# Reading a nanobody interface with a DUF2835 protein

The target is a DUF2835 domain-containing protein from Oceanospirillaceae. Its site is built mainly from helices and neighbouring loops, and the binder is a 116-residue nanobody.

Target sequence: MMQRIIVDLNISSDEYLRYYQGDARTVLAYSTDGRKVRFPAGVLQRVVTRDGVRGRFAILFNQQGKFEGIERVG

Starting nanobody: EVQLVESGGGLVQPGRSLTLSCAASGFTVIPNSMGWYRQAPGKQRELVAAIFPVVPLYADSVKGRFTISRDNAKNSIYLQMNSLRPEDTALYYCAAIPDDHGNKYWGQGTQVTVSS

Predicted starting complex, target first:
């Protein structure tokens, strides 16, 4: 069964690229219900634009905590 | 088995252009994110261009001068480097950029030297 977590993100394009230039590859965000969520920056690859990653997204994980998908929801 | 083979490096004068190529085998460049990194002697490796499924992104040091592209039929990515400067001198290598599964594959690199 997949788990679904909704997050609001406001990451600039320059900030996103820096995840891949250094050692820090983890995004820290808060879910809309207040939980702290940490996930790899790679999760966001399919939704990045020239303006970065901005908006509300659903992140899907399997039961082992592995990323399965992402979609924009707002 | 995954292989990435870079080519196109060389010695060029400042202000000239060069095109690097990276042929992939053992996986497809679509839908994977791919990038070009460079490492000058004594410096840390840096990502200069990345092509993601939606959009390419560039490091500030190369914006407007470098263009990353891919050719799906040839399973390859390219880096067009214009207005080259001596500070662009480095070993350039392509890589698959990892998603949340942590996979990253590197080529062996192609040397670009920019000098008078």
């Amino acid at each position: 069964m997949m788990q679904r977590i909704i997050v609001d993100l406001n990451i600039s394009s320059d900030e996103y690229l820096r995840y891949y230039q250094g050692d820090a590859r983890t995004v820290l965000a808060y879910s809309t219900d207040g939980r702290k969520v940490r996930f790899p920056a790679g999760v966001l690859q399919r939704v990045v634009t020239r303006d970065g990653v901005r908006g509300r997204f659903a992140i899907l994980f399997n039961q082992q905590g592995k990323f399965e998908g992402i979609e924009r929801v707002g | 088995e995954v292989q990435l083979v870079e080519s196109g490096g060389g010695l060029v004068q400042p202000g000239r252009s060069l095109t690097l190529s990276c042929a992939a085998s053992g996986f497809t460049v679509i839908p994977n994110s791919m990038g070009w990194y460079r490492q000058a002697p004594g410096k840390q490796r840096e990502l200069v261009a990345a092509i993601f499924p939606v959009v390419p992104l560039y490091a500030d040091s190369v914006k407007g001068r470098f263009t990353i592209s891919r050719d799906n039929a040839k399973n390859s990515i390219y880096l067009q480097m214009n207005s080259l400067r001596p500070e662009d001198t480095a070993l350039y290598y392509c890589a698959a950029i990892p998603d949340d599964h942590g996979n990253k594959y590197w080529g062996q690199g192609t040397q670009v030297t920019v000098s008078s």

Every structure and outcome here is computed, with nothing measured. Numbering runs sequentially along each chain, without an antibody scheme.

The starting design is our first lead. Its CDR2 lies over target Y16, L17, Y20 and V48, while CDR1 and CDR3 hydrogen-bond to target Q45.

## 1. F52Y

Problem: Which way does binding move with F52Y in CDR2?

Solution: Sharply downward, in the prediction. Binder F52 nestles among target Y16, Y20, Q45 and V48, whereas the tyrosine variant cannot be placed reliably. This largely nonpolar pocket may have no room or partner for a hydroxyl.

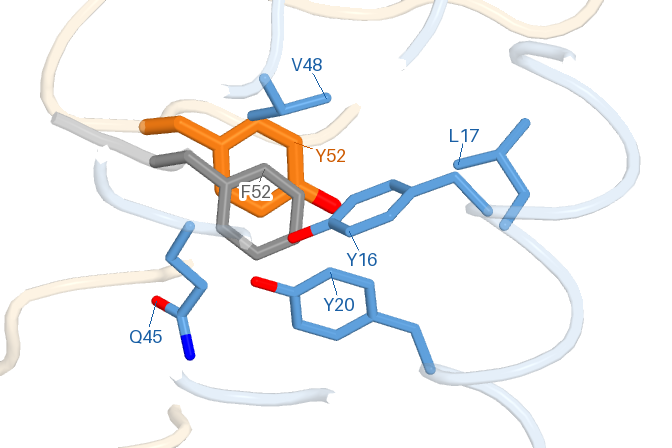
F52Y, with the old side chain gray, the new one orange, and target Y16, L17, Y20, Q45 and V48 blue. Throughout, dashed lines are the polar contacts of just the one model drawn; some don't hold up in repeat predictions, and the text doesn't count them.

## 2. S33N and F52L

Problem: How would you characterise the effect of S33N in CDR1 together with F52L?

Solution: Unfavourable: predicted binding suffers. The mutations replace both a hydrogen-bond partner of target Q45 and the ring in the pocket. No dependable pose emerges, and neither mutation can be blamed alone.

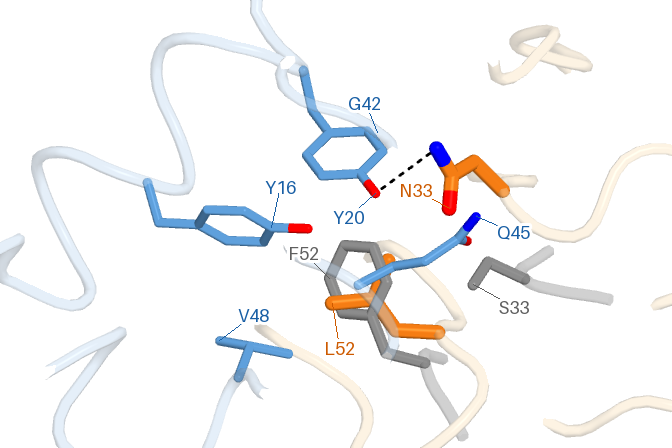
S33N and F52L beside target Y16, Y20, Q45 and V48.

## 3. P98T

Problem: What is P98T in CDR3 likely to do to binding?

Solution: Likely nothing, by the prediction, so the current lead stays. The proline's backbone hydrogen bond to target Q45 disappears, as does binder D100's contact with target P40. Both seem dispensable.

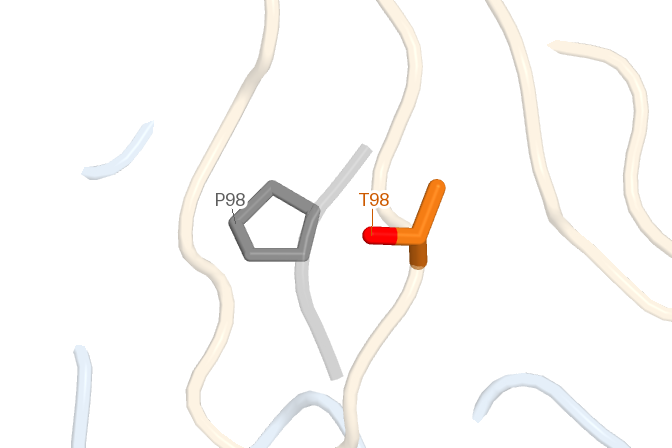
P98T, with the old binder superimposed on the new pose.

## 4. L57Q

Problem: With L57Q in CDR2, would you expect a stronger or weaker binder?

Solution: Weaker, as modelled. Binder L57 rests against target L17 and R50, and with glutamine the pose becomes uncertain. A polar amide is probably a poor cover for that target leucine.

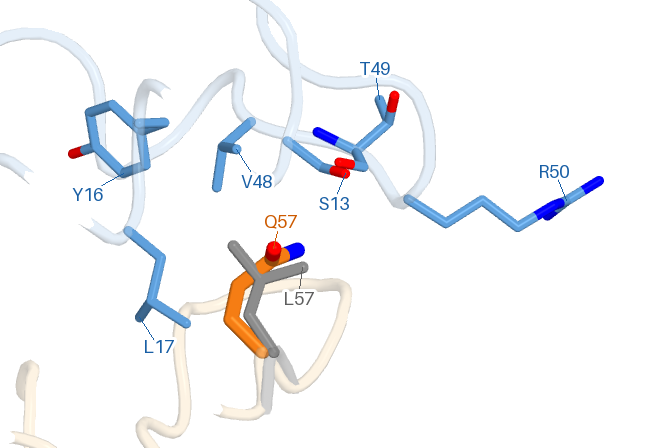
L57Q overlaid on the earlier pose, near target Y16, L17, V48 and R50.

## 5. S33L

Problem: Which binds more strongly, the S33L variant or the current lead?

Solution: The current lead is predicted to. Leucine's side chain cannot reproduce serine's hydrogen bond to target Q45, and no reliable complex results. The position may need something small and polar.

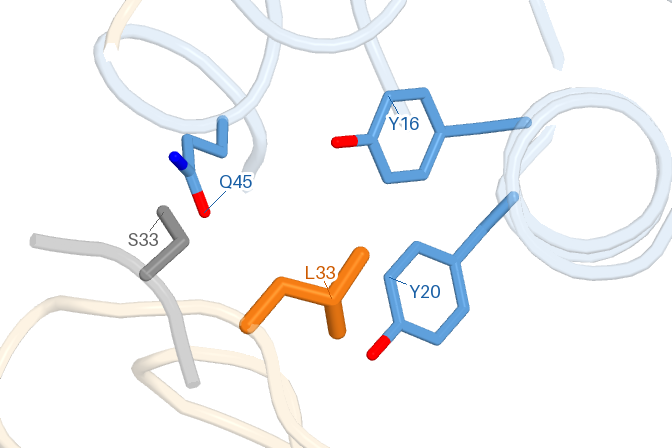
S33L with target Y16, Y20 and Q45.

## 6. V54D

Problem: In which direction does V54D in CDR2 move binding?

Solution: Upward, in the prediction, and the variant becomes the current lead. Valine only grazes target R46 and V48, and aspartate holds no steady contact. Binder D60 gains a backbone hydrogen bond to target D14, while binder V55 leaves target V48. The contacts do not clearly explain the gain, though longer-range attraction to R46 is plausible.

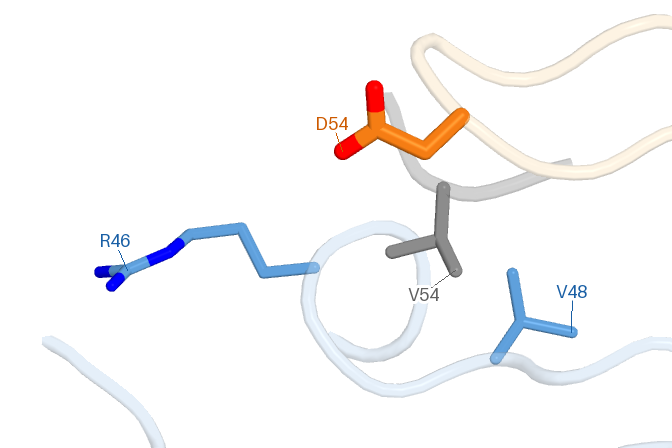
V54D near target R46 and V48.

## 7. N32L and A50M

Problem: What is the effect of pairing N32L in CDR1 with A50M in CDR2?

Solution: Favourable: computed binding improves, and both join V54D in the current lead. Binder N32 has no stable partner, but leucine leans on target Q45 and R46. Binder A50 merely brushes target L17, while methionine covers L17 and Y20. Among other shifts, binder K63 gains a salt bridge to target D14. Burying more surface probably helps, but the credit cannot be divided.

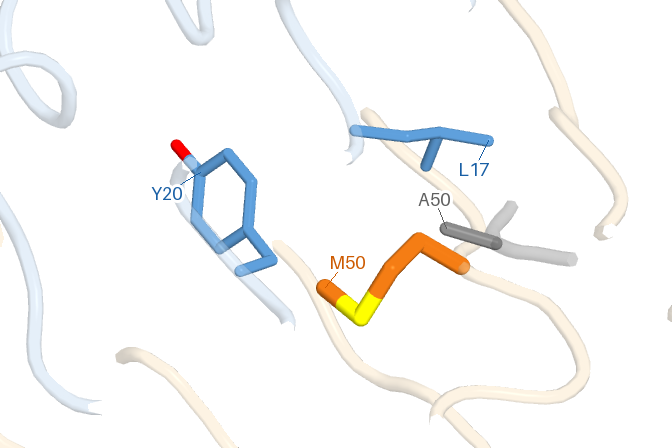
A50M beside target L17 and Y20.

## 8. F52V

Problem: What would F52V probably do to binding?

Solution: Diminish it, according to the prediction. Valine keeps target Y16 and V48 and touches Q45, but falls short of Y20. New contacts from binder P56 and L57 apparently cannot make up for the missing ring.

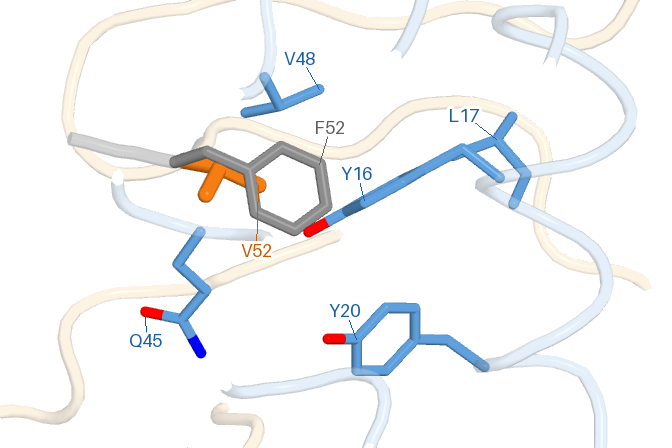
F52V among target Y16, Y20, Q45 and V48.

## 9. M50L

Problem: Would you call the M50L variant stronger or weaker?

Solution: Neither; predicted binding is comparable, and methionine stays. Leucine covers the same target L17 and Y20, suggesting that either hydrophobic side chain serves. Added CDR3 contacts with target R25, A41 and Q45 bring no evident net benefit.

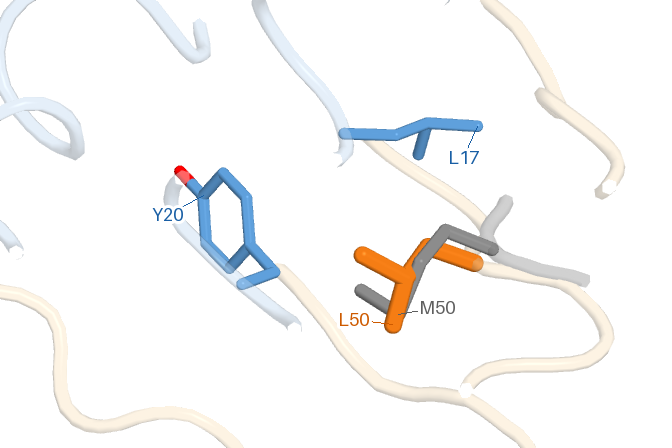
M50L beside target L17 and Y20.

## 10. F52T

Problem: How does F52T rank against the current lead?

Solution: The current lead binds more strongly, as modelled. Of the ring's target partners Y16, Y20 and V48, threonine retains only V48. Binder M50 and L57 pick up Y16, yet the pocket probably remains underfilled.

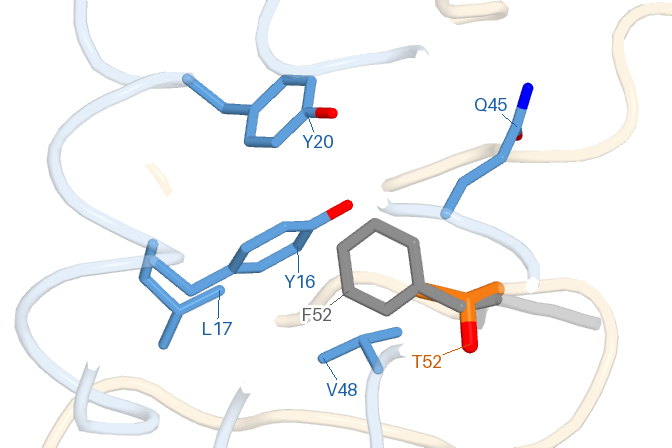
F52T among target Y16, Y20, Q45 and V48.

## 11. S33D and D99H

Problem: Where does binding go with S33D in CDR1 and D99H in CDR3?

Solution: Downward, by the computation. Binder residue 33 trades its hydrogen bond to target Q45 for one to Y20, and its neighbour L32 loses target Q45 and R46. At binder position 99, packing against target G42 and Q45 replaces a backbone hydrogen bond to Q45. Disruption around that glutamine may be the cost, though neither mutation is isolated.

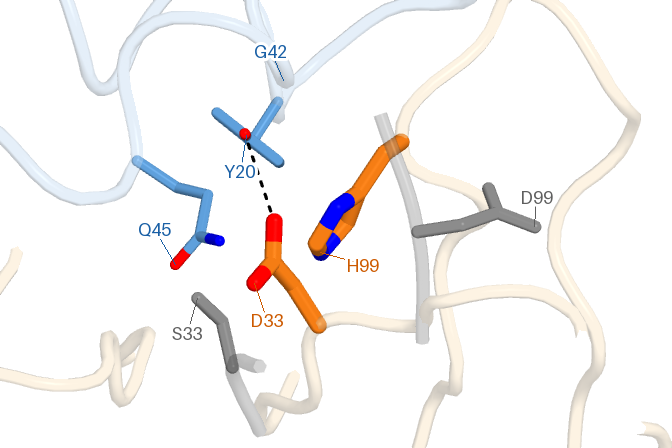
S33D and D99H with target Y20, G42 and Q45.

## 12. F52W and A59F

Problem: How would you describe the effect of F52W with A59F, both in CDR2?

Solution: Very unfavourable: predicted binding suffers heavily. Tryptophan keeps the pocket contacts and adds target Q45, while binder residue 59 goes from skimming target L17 to resting on Q21. The contacts do not explain so large a drop; crowding by either larger side chain is possible.

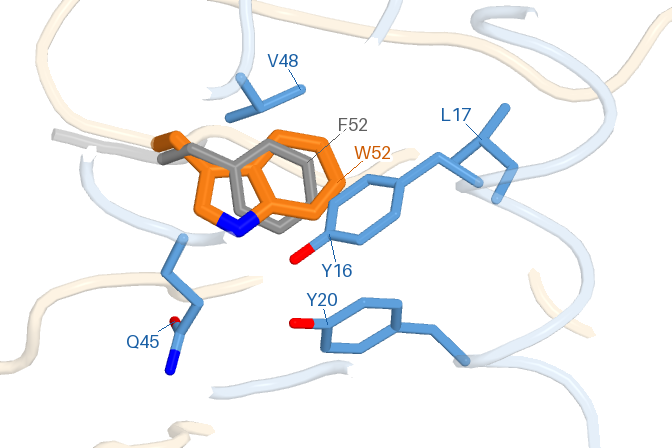
F52W among target Y16, Y20, Q45 and V48.

## 13. F52P and I97T

Problem: What is F52P, combined with I97T in CDR3, likely to do?

Solution: The pair is expected to diminish binding. Proline holds only target V48, giving up both tyrosines. Threonine preserves isoleucine's contact with target Y20, adds a hydrogen bond to it and reaches Q45. Loss of the ring is a plausible cause, but I97T may contribute.

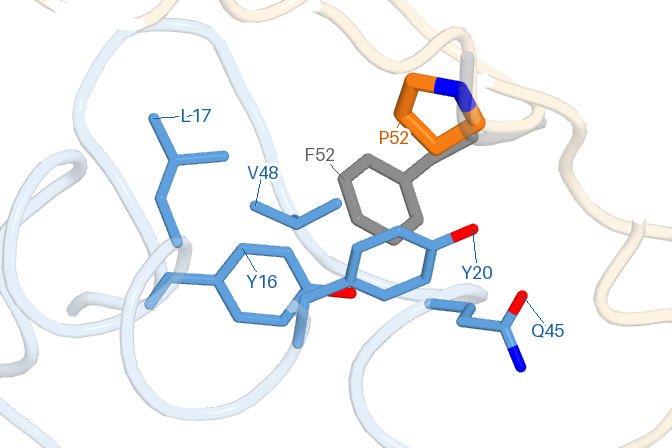
F52P among target Y16, Y20, Q45 and V48.

## 14. L32I

Problem: Does L32I in CDR1 make a stronger or weaker binder?

Solution: Neither; the two are computed to be comparable, and leucine stays. Both isomers lie against target Q45 and R46, so the branch point seems to matter little.

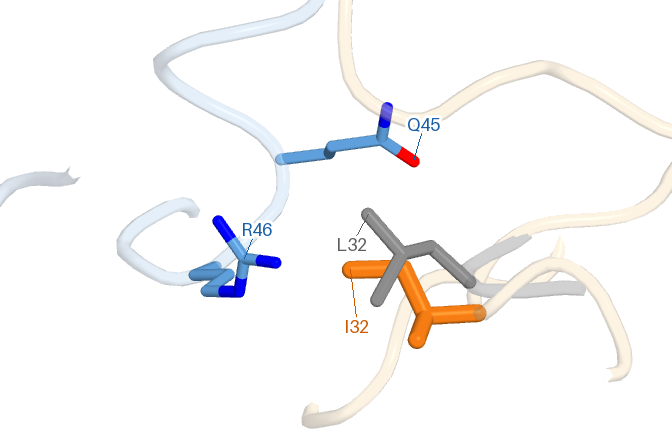
L32I next to target Q45 and R46.

## 15. F52R

Problem: Between F52R and the current lead, which holds the target more tightly?

Solution: The current lead, in the prediction. Arginine hydrogen-bonds to the backbone of target Q45 and V48 and still touches V48, but abandons Y16 and Y20. Those polar bonds seem not to repay the lost aromatic packing and the cost of burying a charge.

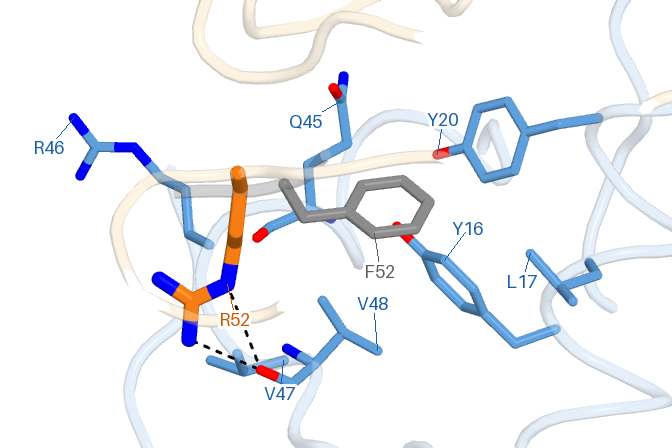
F52R among target Y16, Y20, Q45, R46 and V48.

## 16. F52L and L57Y

Problem: Which way do F52L and L57Y together push binding?

Solution: Steeply downward, as modelled. In the current lead, binder F52 fills the pocket and L57 meets target S13 and L17. The variant has no trustworthy pose, so its contacts are unknown, and the two mutations cannot be judged separately.

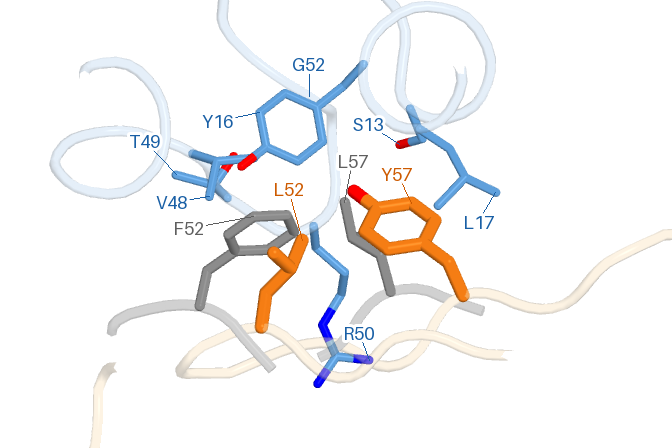
F52L and L57Y with target S13, Y16, L17, V48 and R50.

## 17. D99Q

Problem: How would you characterise the effect of D99Q in CDR3?

Solution: Favourable: predicted binding improves, and the mutation is kept. Aspartate offers only a backbone hydrogen bond to target Q45. Glutamine also bonds to Q45 and settles against target G42, V43 and F67, probably because it is longer and uncharged. Nearby, binder H101 gains contact with target Y19 and a hydrogen bond to Y20.

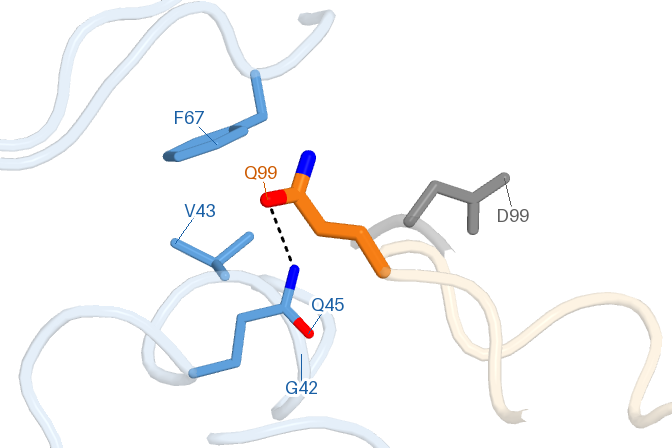
D99Q with target G42, V43, Q45 and F67.

## What this target wants

The best design carries N32L, A50M, V54D and D99Q. It has a confidently modelled interface and is predicted to bind far better than the start.

Final sequence: EVQLVESGGGLVQPGRSLTLSCAASGFTVIPLSMGWYRQAPGKQRELVAMIFPDVPLYADSVKGRFTISRDNAKNSIYLQMNSLRPEDTALYYCAAIPQDHGNKYWGQGTQVTVSS

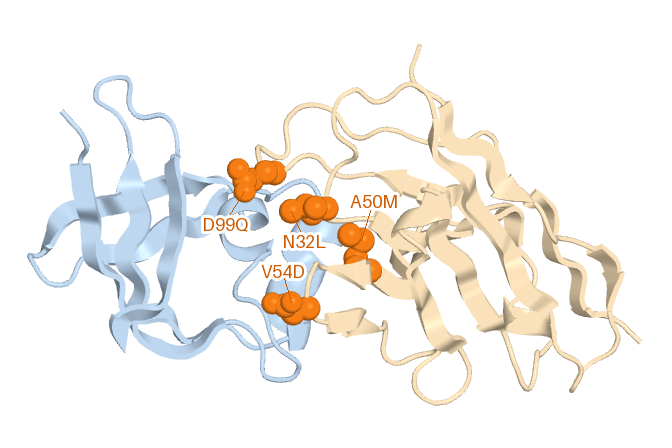
The whole final complex, with the target pale blue, the binder pale orange and side chains that differ from the start as orange spheres.

Above all, the predictions favour phenylalanine at binder position 52, against target Y16, Y20 and V48. Every variant that replaces it fares worse, including the single mutations to tyrosine, valine, threonine and arginine. Around it they favour nonpolar cover for target L17 and Y20, with methionine or leucine at binder position 50 and leucine at 57.

Around target Q45, they favour a small hydrogen-bonding serine at binder position 33, leucine or isoleucine at 32, and a neutral glutamine at 99 that reaches target V43 and F67. At the edge, binder position 54 does better with aspartate than valine, and 98 accepts proline or threonine.

They argue against shrinking the ring at binder position 52 or making it polar, putting an amide at 57, and adding bulk at 33. Extra hydrogen bonds do not rescue predicted binding when the aromatic packing is lost.